# Side-chain swaps in a minibinder against shikimate kinase

Target, shikimate kinase: MAEKRNIFLVGPMGAGKSTIGRHLAQQLHMEFIDSDTVIEERTGADIAWVFDVEGEEGFRKREEAVINDLTEQQGIVLATGGGSVISKENRNRLSARGIVVYLETTIEKQLARTNRDKKRPLLQTDCPREVLEQLAEDRNPLYEEIADITVRTDDQSAKVVANQIVKMLEEHIM

Starting binder: SFSRESLEDMARFLLDRGAEDGELTEKAKESVRRALREKDYPRIIRILYYHGFLSRELMRRLLREQ

A model of the two together, with the target as the first chain:
Amino acid sequence: MAEKRNIFLVGPMGAGKSTIGRHLAQQLHMEFIDSDTVIEERTGADIAWVFDVEGEEGFRKREEAVINDLTEQQGIVLATGGGSVISKENRNRLSARGIVVYLETTIEKQLARTNRDKKRPLLQTDCPREVLEQLAEDRNPLYEEIADITVRTDDQSAKVVANQIVKMLEEHIM
Amino acid sequence: SFSRESLEDMARFLLDRGAEDGELTEKAKESVRRALREKDYPRIIRILYYHGFLSRELMRRLLREQ
């Protein structure tokens, strides 16, 4: 009973999984691990290269092996790649082996803000909105399926979000 | 159809957010920068899909169009 539970951070890129995860791990005195870093260390290559050489299926098998190994540990805060939830095997392991924290963000808002600054013609003048809507239909239900805790990260510092997660974890354990 | 300019803009956004949030490894940043420099749209599409900006169906459609 002295071992801490695992905490798994899921969500899209830009949700702050690594920054929030490091703060959370520091506050909880747990190890922070980024699954993408471990995949790169084991393959010796970046993830895009693995996709190019082995295809999506080969990458998913490597990702699944890394997630299995990491989630068998105890007392870690694990940041996962945004697409890790596509694998049902990953969803099952994350859900069974720790507390899943879904970092919800509105990337649409951030892209729209960039467009309002008139530095880049994004969402309002071409079809990036269609992309974000398609992504929300495909991935958000998967994050929601396994989430024990959901936190909105927009317009908040990583430290503030990490503090919120600590409080929600305390409530979650009852 | 989804324009190549839009793909590049999304990849640049990924770089900016990944650097700011610390969610991209240094190897991943270099891979995105190289793909942009080389106008390697198939690689840009795969990178965007992996990082959660494209659905699998949209990635496959876009790759067929390249």

All structures here are predicted, and each binding outcome is computed from them rather than measured.

## Candidate 1: Tyr50Phe

This swap removes the hydroxyl from Tyr50 in binder helix 3. Its contacts are unknown, since the starting design cannot be placed reliably on the target. Predicted binding is reduced. The variant has no dependable placement either, so contacts cannot explain the result.

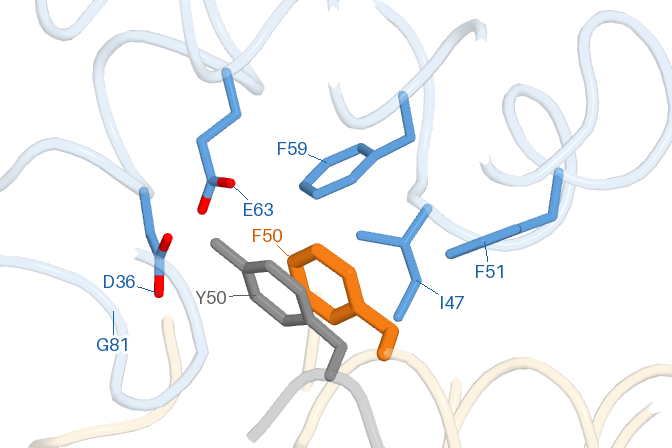
Tyr50Phe, with the old side chain gray, the new one orange, and target residues including Ile47, Phe51 and Phe59 blue. Throughout, dashed lines are the polar contacts of just the one model drawn; the text counts only contacts that most of the models share.

## Candidate 2: Asp16Ser + Asp21Arg

Two helix 1 aspartates, neither with known partners, become a small polar residue and a long basic one. Predicted affinity falls relative to the start. The binding mode remains uncertain and offers no explanation, and both swaps are dropped.

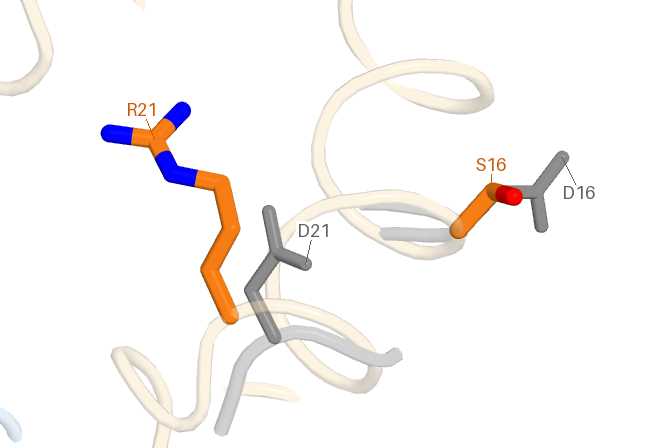
Asp16Ser + Asp21Arg, with the old binder overlaid on the new pose and no target residue near enough to draw.

## Candidate 3: Arg17Val + Arg46Lys

The starting design loses arginines in helices 1 and 3, whose contacts are likewise unknown. Predicted affinity rises, making this the best design so far.

The binder now has a defined position. Its Val17 rests against target Met13 and Thr114, while its Lys46 lies along target Ala48 and Phe51 and forms a salt bridge with Asp52. A compact nonpolar residue plausibly suits the methionine, but either swap could be responsible.

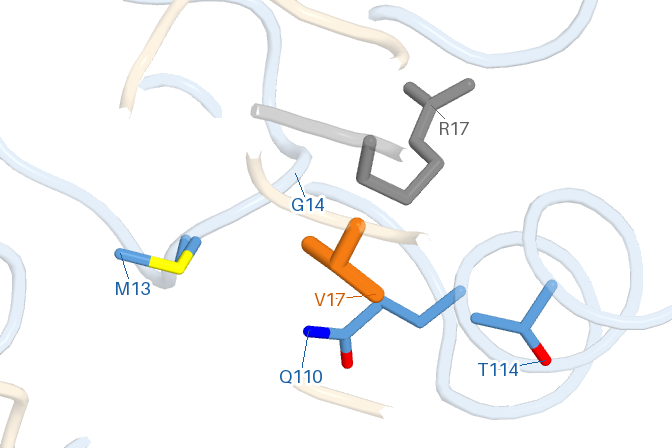
Arg17Val beside target Met13, Gly14, Gln110 and Thr114.

## Candidate 4: Glu23Lys + Arg56Pro

Binder loop residue Glu23 touches target Met13, hydrogen-bonds to the backbone of Gly14 and Lys17, and pairs with that lysine's charge. Arg56, in helix 4, forms a salt bridge with target Glu56. The modelled interface improves, and both swaps are carried forward.

Lys23 lies against target Lys17, pairs with Asp34 and Asp36, and hydrogen-bonds to the backbone of Ala79 and Thr80. Pro56 only grazes the target, while binder Asp21 gains a main-chain hydrogen bond with target Thr19. Reaching the acidic pair may help, though the proline's effect cannot be separated out.

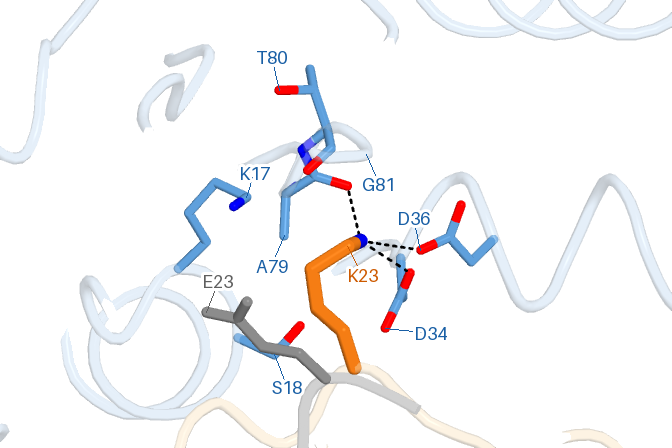
Glu23Lys among target Lys17, Asp34, Asp36, Ala79 and Thr80.

## Candidate 5: Asp21Ser + Thr25Ser

Asp21 in helix 1 hydrogen-bonds to the target backbone from Gly16 through Thr19 and forms a salt bridge with Lys17. Binder loop residue Thr25 hydrogen-bonds to target Glu40. Predicted affinity falls sharply, so candidate 4 stays.

The variant has no reliable pose. Serine probably cannot stand in for a carboxylate among the backbone amides of the target's glycine-rich loop, although losing the threonine may also matter.

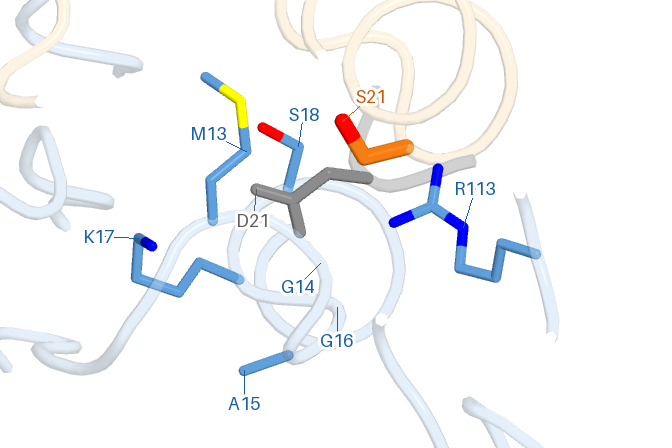
Asp21Ser next to target Gly14, Ala15, Gly16 and Lys17.

## Candidate 6: Met59His

Met59 in helix 4 rests on target Phe51 and Glu56. With histidine here, predicted binding is greatly reduced, and the swap is discarded. The binder can no longer be placed with confidence. A flexible, nonpolar methionine likely fits against the target's phenyl ring better than a rigid, polar imidazole.

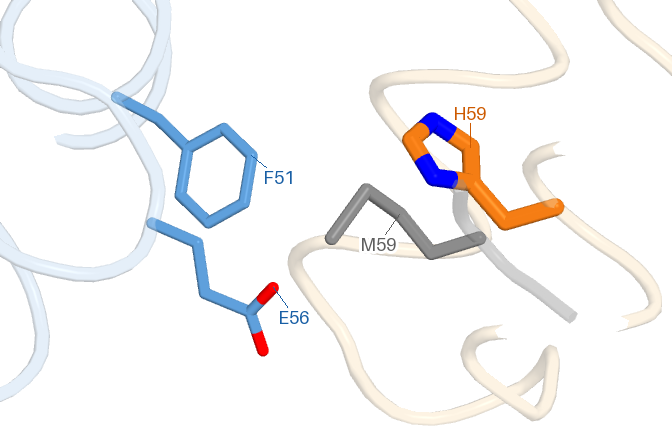
Met59His with target Phe51 and Glu56.

## Candidate 7: Tyr49Phe

Tyr49 in helix 3 sits against target Phe51, Glu56 and Phe59 and hydrogen-bonds to Glu56 and Arg60. Removing its hydroxyl is computed to be unfavorable, so tyrosine stays.

Phe49 keeps the packing but loses the hydrogen bonds, the likely cost. Elsewhere, binder Lys27 parts from target Glu40, and binder Leu63 from target Phe51.

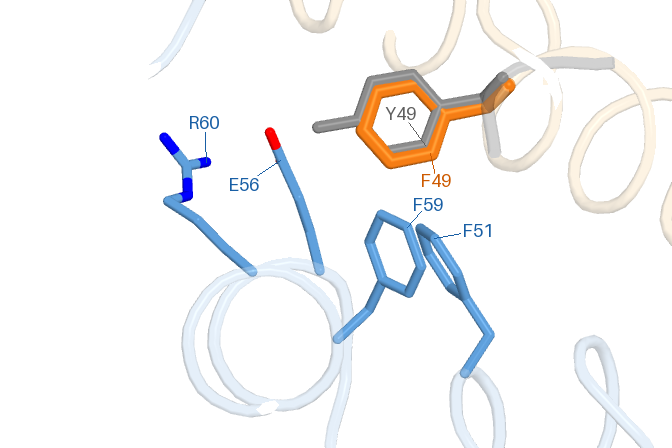
Tyr49Phe facing target Phe51, Glu56, Phe59 and Arg60.

## Candidate 8: Ser31Leu + Lys46Val

Ser31 in helix 2 hydrogen-bonds to target Asp46. Lys46 in helix 3 covers target Ala48 and Phe51 and pairs with Asp52. Predicted affinity decreases, and neither swap is kept.

Leu31 merely brushes target Asp46, and Val46 retains only target Phe51. Losing polar partners for this acidic surface probably outweighs a new hydrogen bond from binder Asp21 to target Gly14.

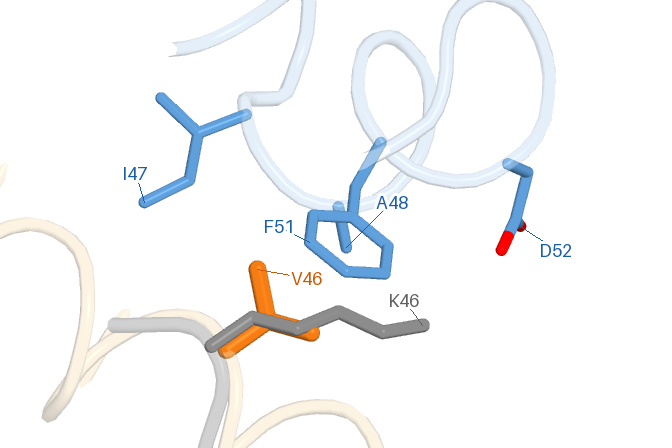
Lys46Val near target Ala48, Phe51 and Asp52.

## Candidate 9: Lys27Met + Arg43Gln

Lys27 in helix 2 leans on target Glu40, while Arg43 in helix 3 forms a salt bridge with target Asp46 and touches Ala48. The modelled interface deteriorates relative to candidate 4, which is retained.

Met27 preserves its contact, but Gln43 hardly reaches either partner. The missing charge pair is a plausible cause, though binder Asp21 also loses its salt bridge and binder Leu63 its packing.

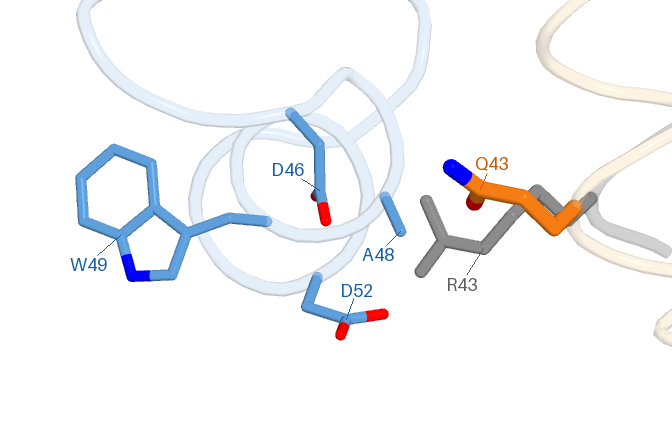
Arg43Gln alongside target Asp46, Ala48, Trp49 and Asp52.

## Candidate 10: Phe53Val

Phe53, in the loop after binder helix 3, contacts target Met13. Predicted affinity increases, and this becomes the best design so far.

Val53 still meets that methionine. Binder Lys23 gains contact with target Ser18, while binder Met10 leaves target Cys127 and binder Asp21 loses its salt bridge. The smaller side chain may let the binder seat more comfortably, but the contacts give no clear reason.

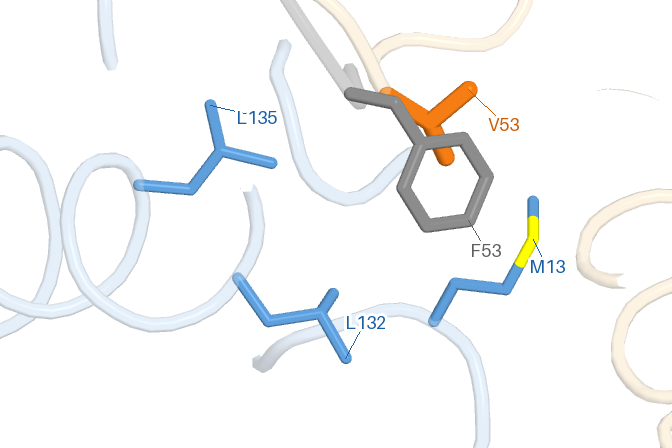
Phe53Val with target Met13, Leu132 and Leu135.

## Candidate 11: Lys27Phe + Ala28Arg

In helix 2, Lys27 now only skims target Gly44, and Ala28 skims target Glu40. The pair of swaps is computed to be strongly unfavorable and is dropped.

Arg28 gains a salt bridge with target Glu40, which Phe27 scarcely reaches. However, binder Thr25 loses its hydrogen bond to that glutamate, and binder Lys23 lets go of target Ser18 and Thr80. The added bulk may displace the neighboring binder loop.

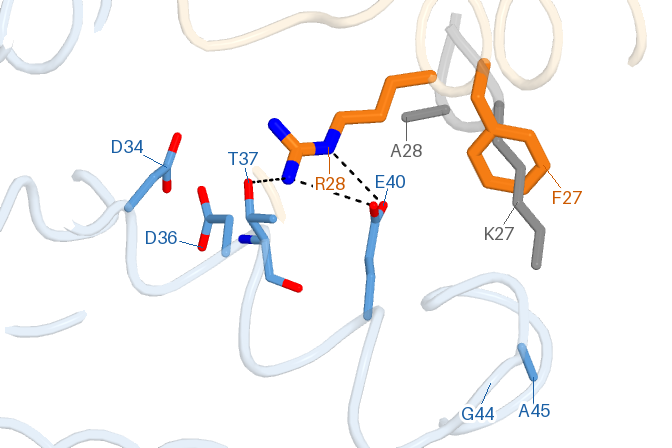
Lys27Phe + Ala28Arg near target Thr37, Glu40, Gly44 and Ala45.

## Candidate 12: Phe13Asn + Tyr49Phe

Phe13 in helix 1 nestles against target Gln110, Thr114 and Leu132. Tyr49 in helix 3 contacts target Phe51 and Phe59 and hydrogen-bonds to Glu56. Predicted affinity falls steeply, leaving candidate 10 in place.

No trustworthy pose emerges. Tyr49Phe alone costs less in an earlier background, which suggests that replacing the nonpolar ring at position 13 with a small amide adds to the damage.

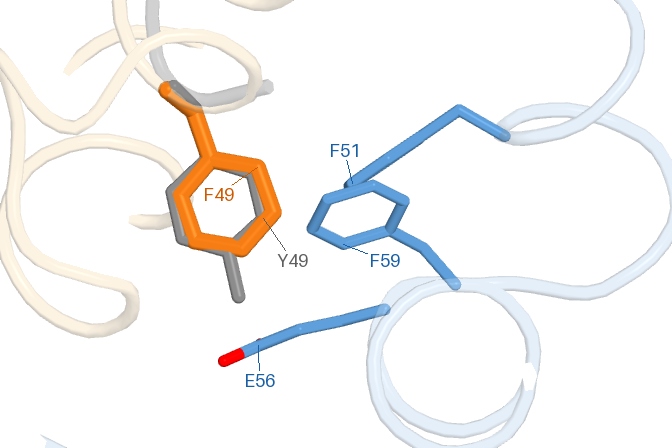
Tyr49Phe overlaid on the earlier design's pose, with target Phe51, Glu56 and Phe59.

## Candidate 13: Leu14Met + Tyr50Phe

Leu14 in helix 1 touches target Met13, and Tyr50 in helix 3 lies against target Ile39, Ile47 and Phe59. Predicted binding is improved, giving a new best design so far.

Met14 keeps the same partner, while Phe50 holds the tyrosine's contacts and adds target Asp36 and Glu40. This largely nonpolar patch may prefer a ring without a hydroxyl. Yet Tyr50Phe alone is computed to be unfavorable in the starting design, so the gain may depend on the intervening swaps or come from Met14.

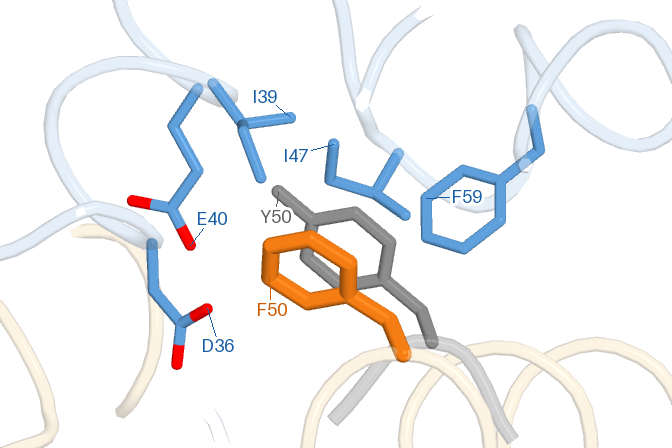
Tyr50Phe among target Asp36, Ile39, Glu40, Ile47 and Phe59.

## Candidate 14: Lys23Glu + Lys27Arg

Binder loop residue Lys23 pairs with target Asp34 and Asp36 and hydrogen-bonds to the Thr80 backbone. Lys27 in helix 2 just reaches target Ala45. Predicted binding is essentially unchanged, and the swaps are not adopted.

Glu23 gives up the salt bridges and hydrogen-bonds to the backbone of target Lys17, while Arg27 grazes target Glu40. The alternative backbone contact may compensate, so a positive charge at position 23 appears dispensable.

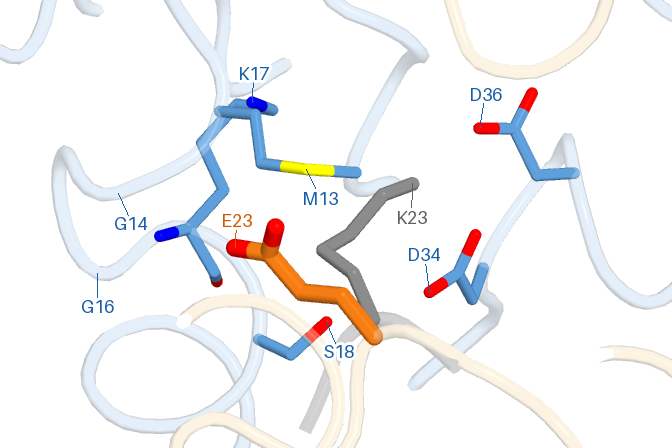
Lys23Glu with target Lys17, Ser18, Asp34 and Asp36.

## Candidate 15: Asp21Thr + Lys27Arg

Asp21 in helix 1 now hydrogen-bonds to the backbone of target Gly14, Ala15, Gly16 and Thr19, while Lys27 in helix 2 skims target Ala45. The modelled interface deteriorates markedly, and candidate 13 stays.

Thr21 only brushes target Ser18 and Thr19, and binder Phe13 and Lys23 lose some packing. Arg27 does hydrogen-bond to the backbone of target Gly44. Since candidate 14 tolerates that arginine, the lost carboxylate is the likelier cause.

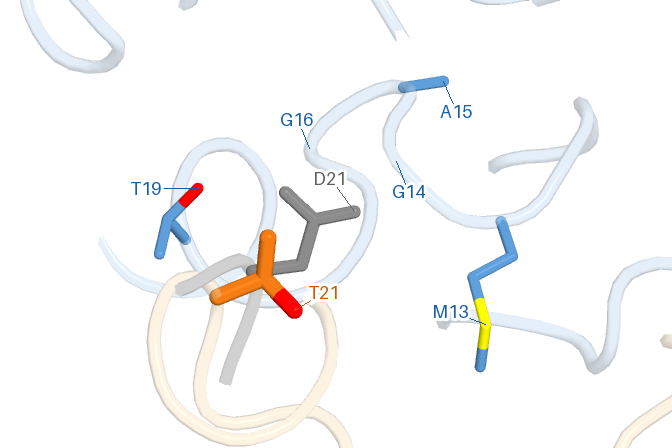
Asp21Thr beside target Gly14, Ala15, Gly16 and Thr19.

## Candidate 16: Asp16Gln + Phe50Asn

Asp16 in helix 1 touches target Thr114, and Phe50 in helix 3 fills the patch around target Ile39, Ile47 and Phe59. Predicted affinity stays about level, so the best design so far is retained.

Asn50 keeps only target Ile47 and Phe59. Binder Gln16 and Arg12 now meet target Leu122, and binder Thr25 rests on target Glu40. These additions may offset the loss of the ring.

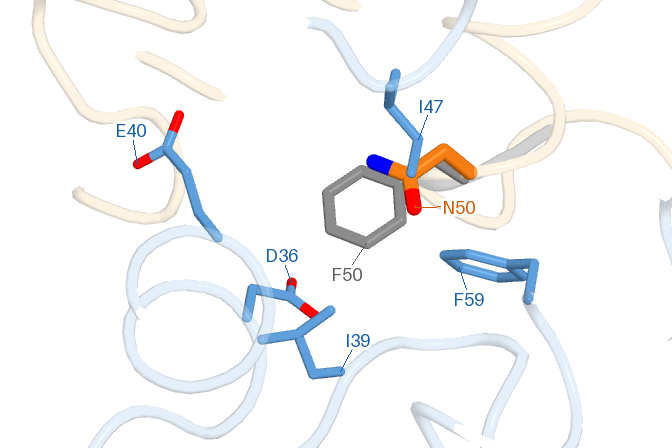
Phe50Asn with target Asp36, Ile39, Glu40, Ile47 and Phe59.

## Candidate 17: Glu20Gln + Gly52Ala

Glu20 in helix 1 has marginal contact with target Thr19 and Arg113. Binder loop residue Gly52 hydrogen-bonds through its backbone to target Arg139. Predicted affinity decreases greatly, and both swaps are discarded.

The variant lacks a dependable placement. Alanine may distort a turn that needs glycine's backbone freedom, but the lost negative charge could also contribute.

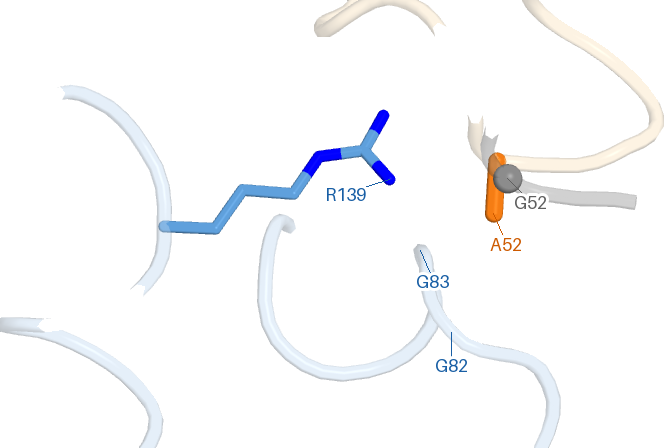
Gly52Ala near target Gly82, Gly83 and Arg139.

## Candidate 18: Asp21Thr + Tyr49Ala

Asp21 in helix 1 grips the target's glycine-rich loop, and Tyr49 in helix 3 covers target Phe51, Glu56 and Phe59. Predicted binding is severely reduced, so neither swap is kept.

Thr21 retains contact with target Gly14 and the main-chain bond to Thr19, but loses the other hydrogen bonds. Ala49 makes no consistent contact, and binder Lys23 slips off target Lys17 and Ser18. Both swaps probably contribute.

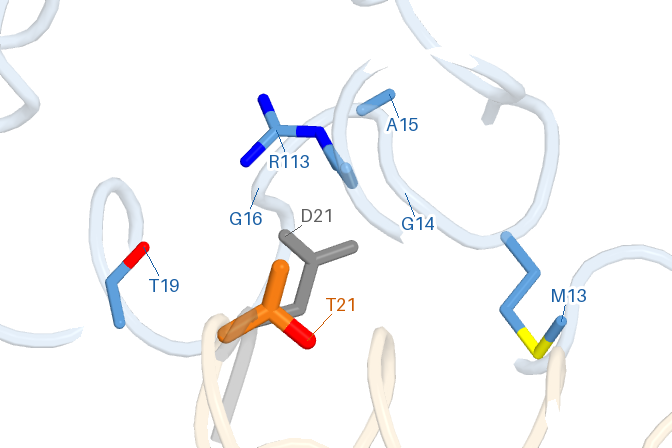
Asp21Thr with target Gly14, Ala15, Gly16, Thr19 and Arg113.

## The resulting design

Candidate 13 is the overall best, with predicted binding greatly improved over the start and a confidently modelled interface. It carries Leu14Met + Arg17Val + Glu23Lys + Arg46Lys + Tyr50Phe + Phe53Val + Arg56Pro.

Final binder: SFSRESLEDMARFMLDVGAEDGKLTEKAKESVRRALREKDYPRIIKILYFHGVLSPELMRRLLREQ

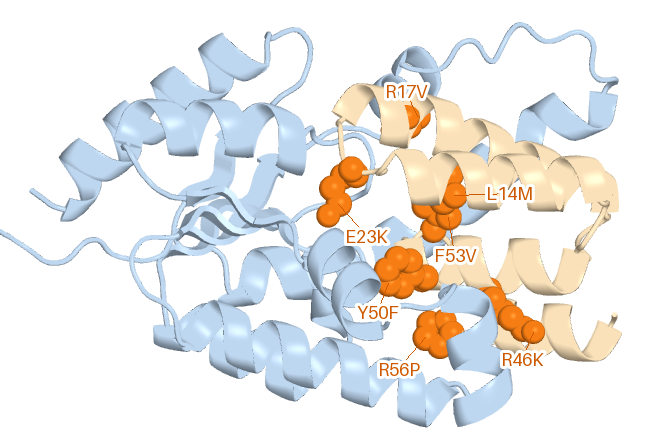
The whole final complex, with the target pale blue, the binder pale orange, and side chains that differ from the start as orange spheres.

## What this target wants from a binder

The predictions favor aspartate at binder position 21, facing the backbone of target Gly14 through Gly16. Every candidate replacing it fares worse, though each includes another swap.

They also favor nonpolar packing in several places. Binder Met14, Val17 and Val53 surround target Met13, with valine preferred over phenylalanine at 53. Binder Phe13 reaches target Leu111 and Leu132, and binder Tyr49 and Met59 cover target Phe51. Single swaps support tyrosine over phenylalanine at 49 and methionine over histidine at 59, although the tyrosine's hydrogen bonds are absent from the final model.

Paired swaps suggest keeping basic residues at binder positions 43 and 46, opposite target Asp46 and Asp52, and glycine at binder position 52, near target Arg139. Binder positions 23 and 50 appear more tolerant than their extensive contacts imply. The predictions argue against adding bulk at 27 and 28 together, removing the aromatic rings at 13 and 49, or placing nonpolar residues at both 31 and 46 against the target's acidic surface.